Scientist: The target is a DUF427 domain-containing protein from Tremellomycetes. The site, made of strands and loops that include the end of the chain, is paired with a nanobody.

Target sequence: MSADQQIAVYLRGKVLAQAMTSDCEHVEGNWYFPDHALVGRERFSQSDTHTHCPWKGEASYYNYQGDEGLIKDIAWYYPQPKKGAEKVEGRVAFHVGKVDGLKLGEPSI

Starting nanobody: QLQLVESGGGLVQAGGSMRLSCAASRNIDFILAGWHRQAPGKQRELVAKILVTFATYADSVKGRFTISRDNTKNTVYLQMNSLKVEDTAVYYCAARDLYLGKTYWGQGTQVTVSS

Computed backbone of the complex, before any changes:
Amino acid sequence: MSADQQIAVYLRGKVLAQAMTSDCEHVEGNWYFPDHALVGRERFSQSDTHTHCPWKGEASYYNYQGDEGLIKDIAWYYPQPKKGAEKVEGRVAFHVGKVDGLKLGEPSI
Amino acid sequence: QLQLVESGGGLVQAGGSMRLSCAASRNIDFILAGWHRQAPGKQRELVAKILVTFATYADSVKGRFTISRDNTKNTVYLQMNSLKVEDTAVYYCAARDLYLGKTYWGQGTQVTVSS
Repeated sequence: MSADQQIAVYLRGKVLAQAMTSDCEHVEGNWYFPDHALVGRERFSQSDTHTHCPWKGEASYYNYQGDEGLIKDIAWYYPQPKKGAEKVEGRVAFHVGKVDGLKLGEPSI
Repeated sequence: QLQLVESGGGLVQAGGSMRLSCAASRNIDFILAGWHRQAPGKQRELVAKILVTFATYADSVKGRFTISRDNTKNTVYLQMNSLKVEDTAVYYCAARDLYLGKTYWGQGTQVTVSS
């Protein structure tokens, strides 16, 4: 486990989520941010996309209104996860690596 | 272009406090901002950085220094408490545009901590 540090999700320089790693859950290679860690919440909207994970349950999705257009299904969350997956309840994970320009990490200066 | 002007440096006795200011020529609300320092004979090192509301510090200054920003004044601050002689350095303000990858630097301000 790495030391506690800042982790952020940003799209072409705009921050979408920001938290300390101790406030997140890391599950199956994805960082799940607490809901209050979202930045610019007015740009997030509910998607009509839902998917099913056999052990976590049904995922709901967010779209994001970026400066260059709407990005469908940029992030997902489990509003009512199955037993055994409670730690991700309501937390938000991002499609880093699938969305062009979307990055996750601690930005350097 | 973005210009950064530091102020607040000077001479202070060990154990004392000092506040550095960095005025930006335009809005920096979503820009990564930070302070570096360079002591005589040493390489420049990161002291603190702040993105939106989250700050990160070098181990050597944790608990003594606080970085903050006032977005209404386009200004970044470094509050330095419990100063030690080894904090003596030129302190540089930096700001980085994370989209373009360009980093802007101030001219630096000298902080000298005497025993």

Where do the two meet?

Colleague: The nanobody's CDR2 lies against target strand residues Q6, V15 and Q18 through M20. Binder L32, H36, A94 and R96 gather around the target's terminal I109, and binder Y99 meets target R12. Numbering is sequential along each chain, not by an antibody scheme. All the structures and outcomes here are computed predictions, untested by experiment.

Scientist: What happens with the binder substitutions T53->L and T56->L in CDR2, plus A94->L in CDR3?

Colleague: Predicted binding is weaker. Originally, T53 grazes target Q18, T56 grazes target Q6 and E106, and A94 rests against target I109. The leucines may be too bulky, but this design has no reliable pose, and none can be blamed individually. The starting design remains the template, the best so far on which each variant is built.

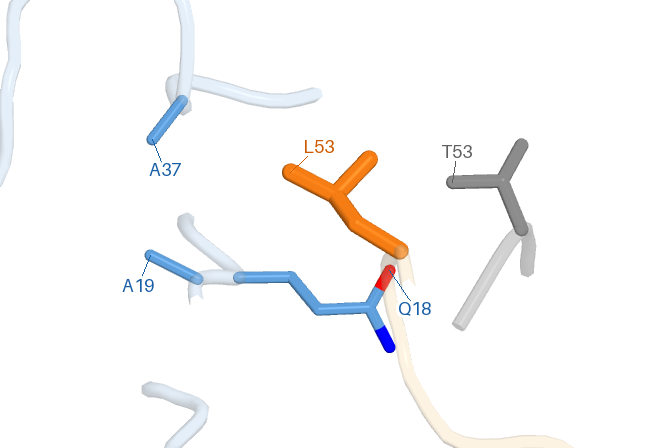
T53->L laid onto the earlier pose near target Q18, A19 and A37, with the old side chain gray, the new one orange and target residues blue. Each close-up shows one of several predicted models, with close polar atoms joined by dashes; a bond that most other predictions lack is treated as absent in the text.

Scientist: And G34->K, in CDR1?

Colleague: That design is far less likely to bind, by the model. G34 only brushes target I109, and the lysine version cannot be placed with confidence. A long, charged side chain may not fit where glycine sits beside that hydrophobic residue.

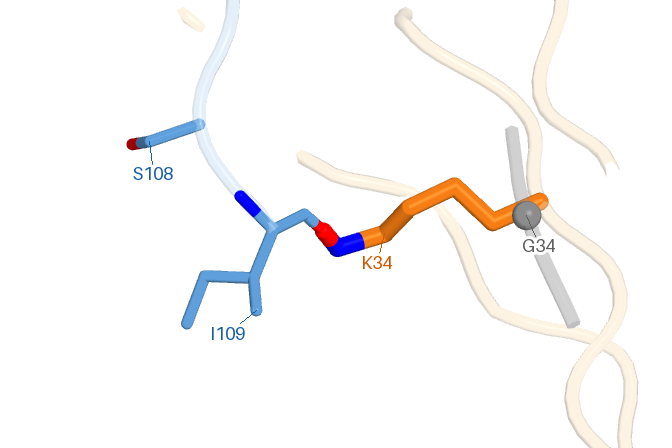
G34->K beside target S108 and I109.

Scientist: What does L51->Y do in CDR2?

Colleague: The modelled interaction gets much weaker. L51 sits against target V15 and P107 and makes a backbone hydrogen bond to target Q18. No dependable pose emerges with tyrosine, whose rigid ring and hydroxyl may suit this nonpolar spot poorly.

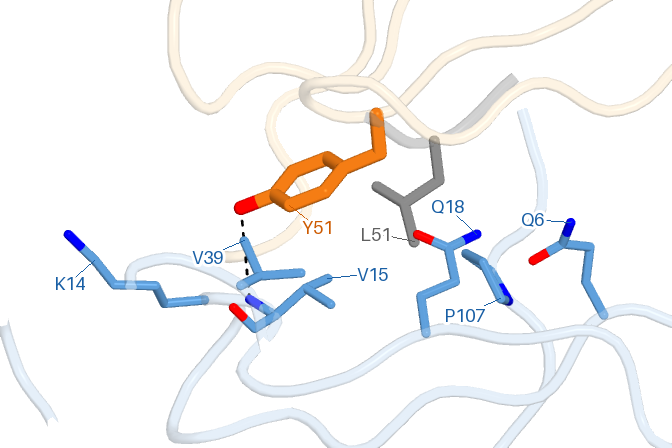
L51->Y with target V15, Q18 and P107.

Scientist: How about F54->T, in the same loop?

Colleague: It is predicted to destabilize the complex. F54 covers target Q6, Q18, A19 and M20. Small, polar threonine plausibly covers less of that patch, though its placement is uncertain.

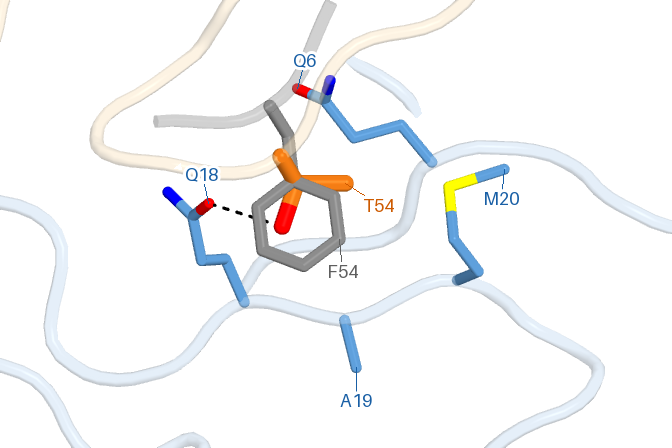
F54->T near target Q6, Q18, A19 and M20.

Scientist: And Y99->S, in CDR3?

Colleague: Predicted binding is weaker. Y99 leans on target R12, and serine may be too short to do the same. There is no trustworthy pose to confirm that.

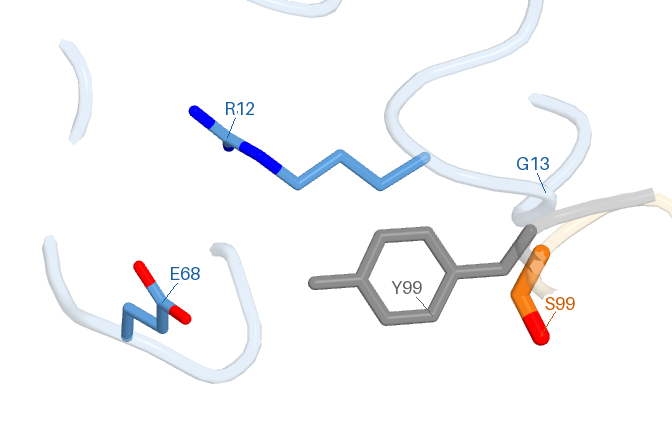
Y99->S with target R12, G13 and E68.

Scientist: What about F54->L?

Colleague: The modelled interaction gets much stronger. Leucine keeps phenylalanine's contacts with target Q6, Q18, A19 and M20, and adds backbone hydrogen bonds to Q6 and Q18. Binder T56 also gains contact with target M20, while binder L98 leaves target P107. My inference is that leucine covers the patch while letting the backbone settle closer than a ring allows. This design becomes the template.

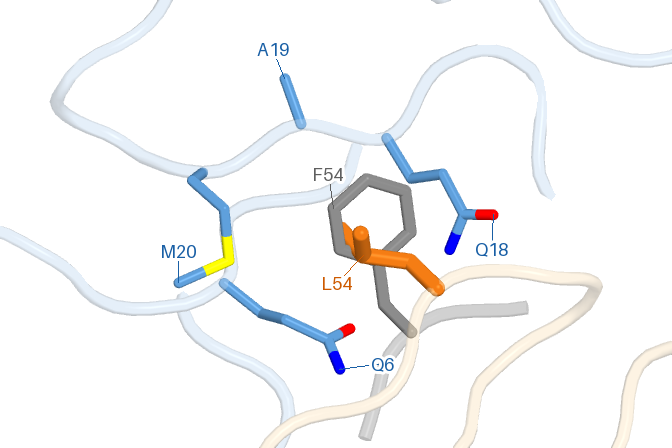
F54->L against target Q6, Q18, A19 and M20.

Scientist: With L54 in place, what does Y99->E do?

Colleague: Predicted binding is about the same. Glutamate lies against target R12 as tyrosine does, but no salt bridge appears despite their opposite charges. The ring seems dispensable here, although the template keeps Y99.

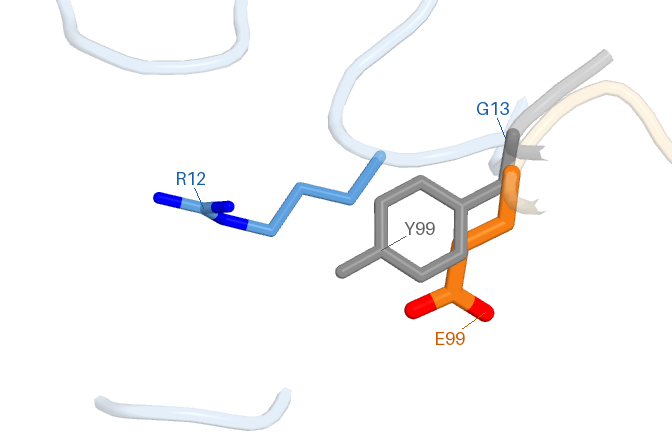
Y99->E beside target R12 and G13.

Scientist: Suppose A33->S in CDR1 comes with V52->I and L54->F in CDR2?

Colleague: Together they are predicted to destabilize the complex greatly. Position 33 still skims target I109, and position 52 still meets target V15. But binder residues 53 and 54 lose their backbone hydrogen bonds to target Q18, and binder T56 loses target M20. Restoring phenylalanine probably explains much of this, since that exchange has a large effect alone. What the other substitutions contribute is unresolved.

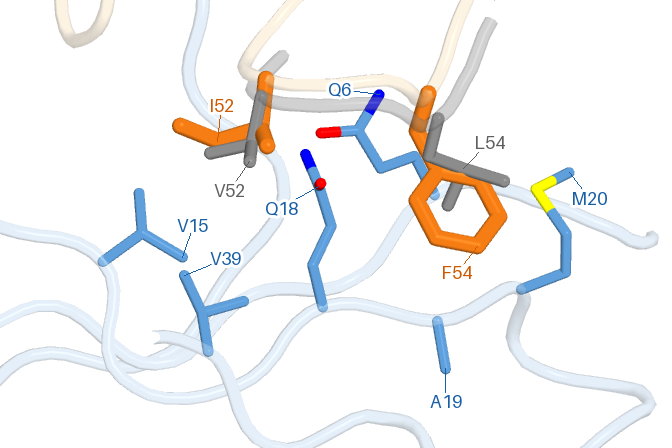
L54->F and V52->I with target Q6, V15, Q18 and M20.

Scientist: And L54->Y by itself?

Colleague: By the model, it is much less likely to bind. Tyrosine covers the same patch and keeps the backbone hydrogen bond to target Q6, but loses the one to target Q18. Binder T56 again parts from target M20, while binder L98 regains target P107. This echoes phenylalanine, suggesting that a ring here hinders backbone pairing.

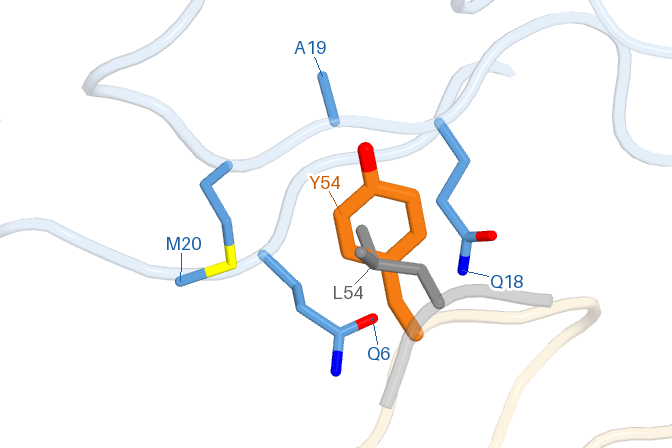
L54->Y near target Q6, Q18, A19 and M20.

Scientist: What comes of L32->F in CDR1, with A94->M and R96->H in CDR3?

Colleague: Predicted binding is far weaker. F32 keeps leucine's contacts with target P107 and I109 but loses S108. M94 still meets target I109, whereas H96 gives it up and only grazes S108. Binder K49 also loses its hydrogen bond to the target P107 backbone, though binder L98 gains target G13. Extra bulk may displace the target's tail, but the substitutions' effects cannot be separated.

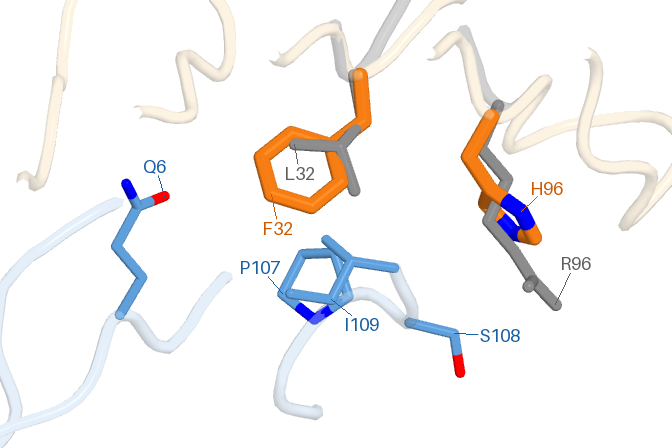
L32->F and R96->H around target P107, S108 and I109.

Scientist: How does Y99->L fare?

Colleague: The modelled interaction is essentially unchanged, so Y99 stays. Leucine also rests against target R12. Considering glutamate, and serine on the earlier template, reaching the arginine may matter more than charge or aromaticity.

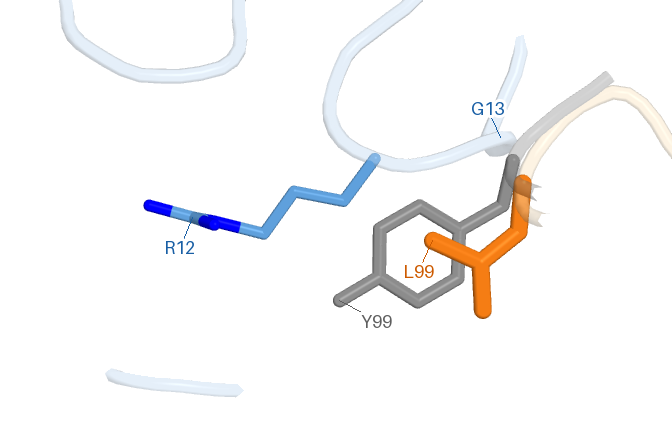
Y99->L beside target R12 and G13.

Scientist: And L51->T?

Colleague: That design is less likely to bind, by the model. Threonine hydrogen-bonds to target Q6 but gives up leucine's packing against target V15 and P107. Binder positions 51, 53 and 54 lose their backbone hydrogen bonds to target Q18, while binder V52 gains one. The new polar contacts apparently cannot repay the lost hydrophobic packing and altered backbone pairing.

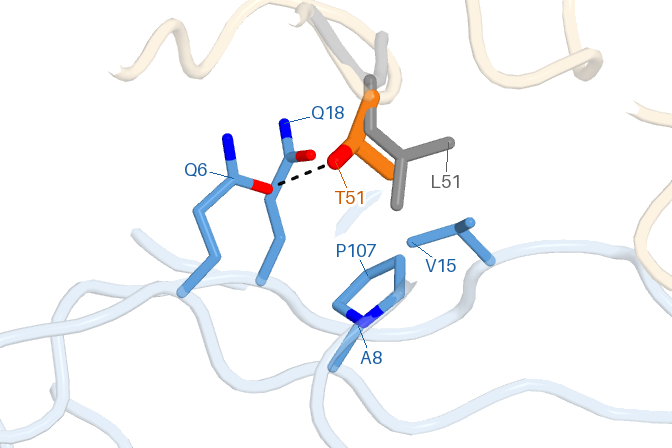
L51->T with target Q6, V15, Q18 and P107.

Scientist: What about L32->I, L51->W and Y99->H, one in each CDR?

Colleague: The modelled interaction gets far weaker. In the template, these positions meet the target's tail, its V15 and P107 patch, and its R12, respectively. The variant has no credible pose to compare. An oversized W51 would fit the tyrosine result there, but the other substitutions could contribute.

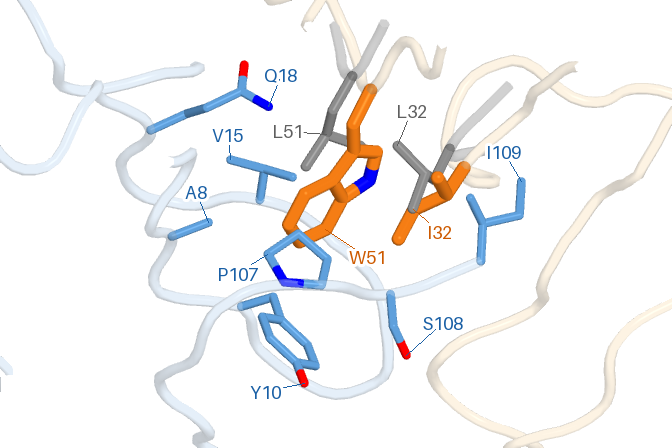
L51->W and L32->I near target V15, Q18, P107 and I109.

Scientist: What does F30->D do in CDR1?

Colleague: It is predicted to stabilize the complex. F30 lies against target K14, and aspartate keeps that contact while adding a salt bridge. A carboxylate complements lysine's positive tip, which probably explains the gain. The template now carries D30 and L54.

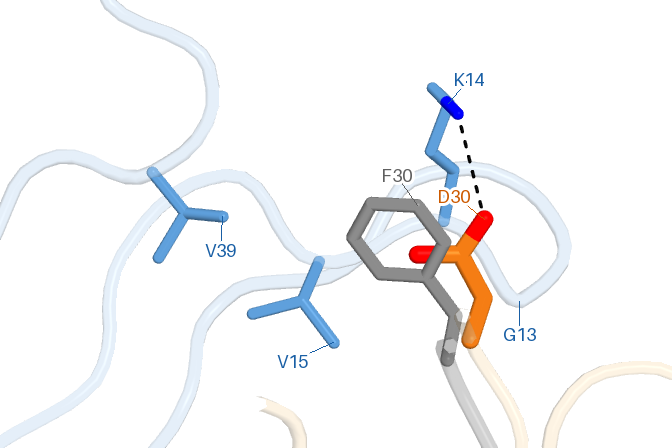
F30->D beside target G13, K14 and V15.

Scientist: And L51->H and T56->S in CDR2, with Y99->W?

Colleague: Predicted binding is much weaker. H51 retains leucine's contacts with target V15, P107 and Q18, and W99 still meets target R12. S56 trades packing against target Q6 and M20 for a hydrogen bond to Q6, and binder R96 loses a hydrogen bond to target S108. These modest shifts don't fully explain the drop. Polar histidine in a nonpolar spot may be costly, but this design does not isolate it.

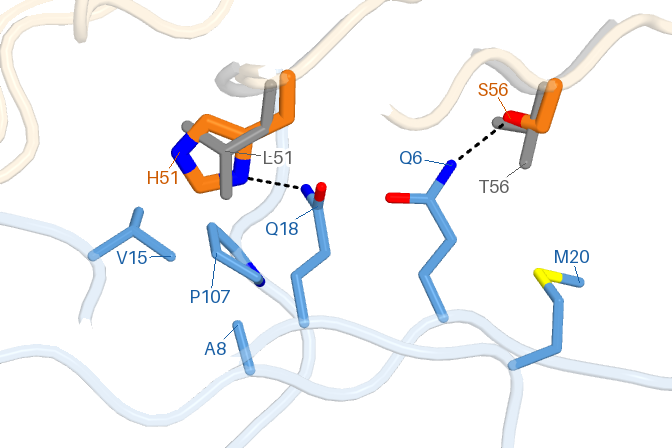
L51->H and T56->S with target Q6, V15, M20 and P107.

Scientist: How about A33->M in CDR1, with G101->E and T103->N in CDR3?

Colleague: This design is more likely to bind, by the model, and becomes the template. M33, like alanine, hardly reaches target I109. Binder G101 and T103 have no steady target contacts, whereas E101 forms a salt bridge with target K103 and binder N103 settles against target I109. Binder D30 gains a hydrogen bond to the target V15 backbone.

In exchange, binder K49 loses its salt bridge with target E106 and its contact with I109, and binder R96 loses a hydrogen bond to the target S108 backbone. The new CDR3 contacts plausibly help outweigh those losses, but credit belongs to the substitutions as a group.

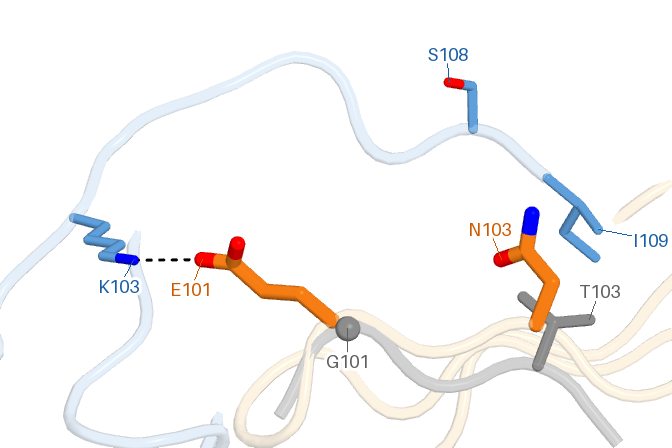
T103->N and G101->E near target K103, S108 and I109.

Scientist: Which design is best overall?

Colleague: That one, carrying F30->D, A33->M, F54->L, G101->E and T103->N. Its predicted binding is far stronger than the starting design's, and its interface is modelled with confidence.

Final nanobody: QLQLVESGGGLVQAGGSMRLSCAASRNIDDILMGWHRQAPGKQRELVAKILVTLATYADSVKGRFTISRDNTKNTVYLQMNSLKVEDTAVYYCAARDLYLEKNYWGQGTQVTVSS

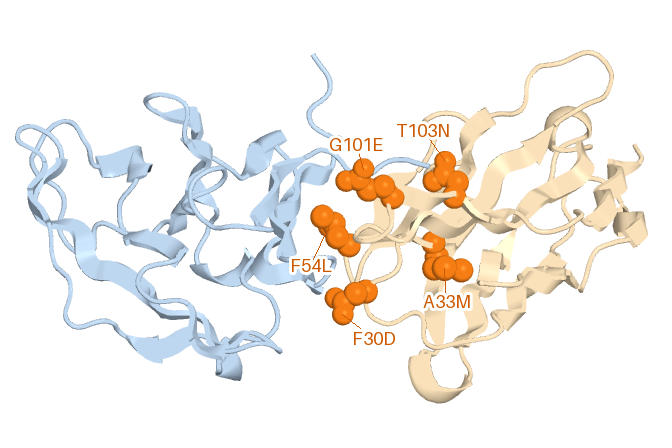
The whole final complex, with the target pale blue, the binder pale orange and side chains that differ from the start as orange spheres.

Scientist: So what does this target want from a binder?

Colleague: The predictions favor medium-sized aliphatic side chains in CDR2: L51 against target V15 and P107, and L54 against target Q6 and Q18 through M20, with the backbone hydrogen-bonded to Q6 and Q18. They also favor acidic residues facing target lysines: D30 at K14 and, with support only from a combined design, E101 at K103. Target I109 stays surrounded by binder L32, H36, A94, N103 and W105, while binder position 99 accepts tyrosine, leucine or glutamate against target R12.

The predictions argue against aromatic rings or threonine at binder positions 51 and 54, lysine at 34 and serine at 99. Larger side chains at binder position 94 also deserve caution, although they appear only alongside other substitutions.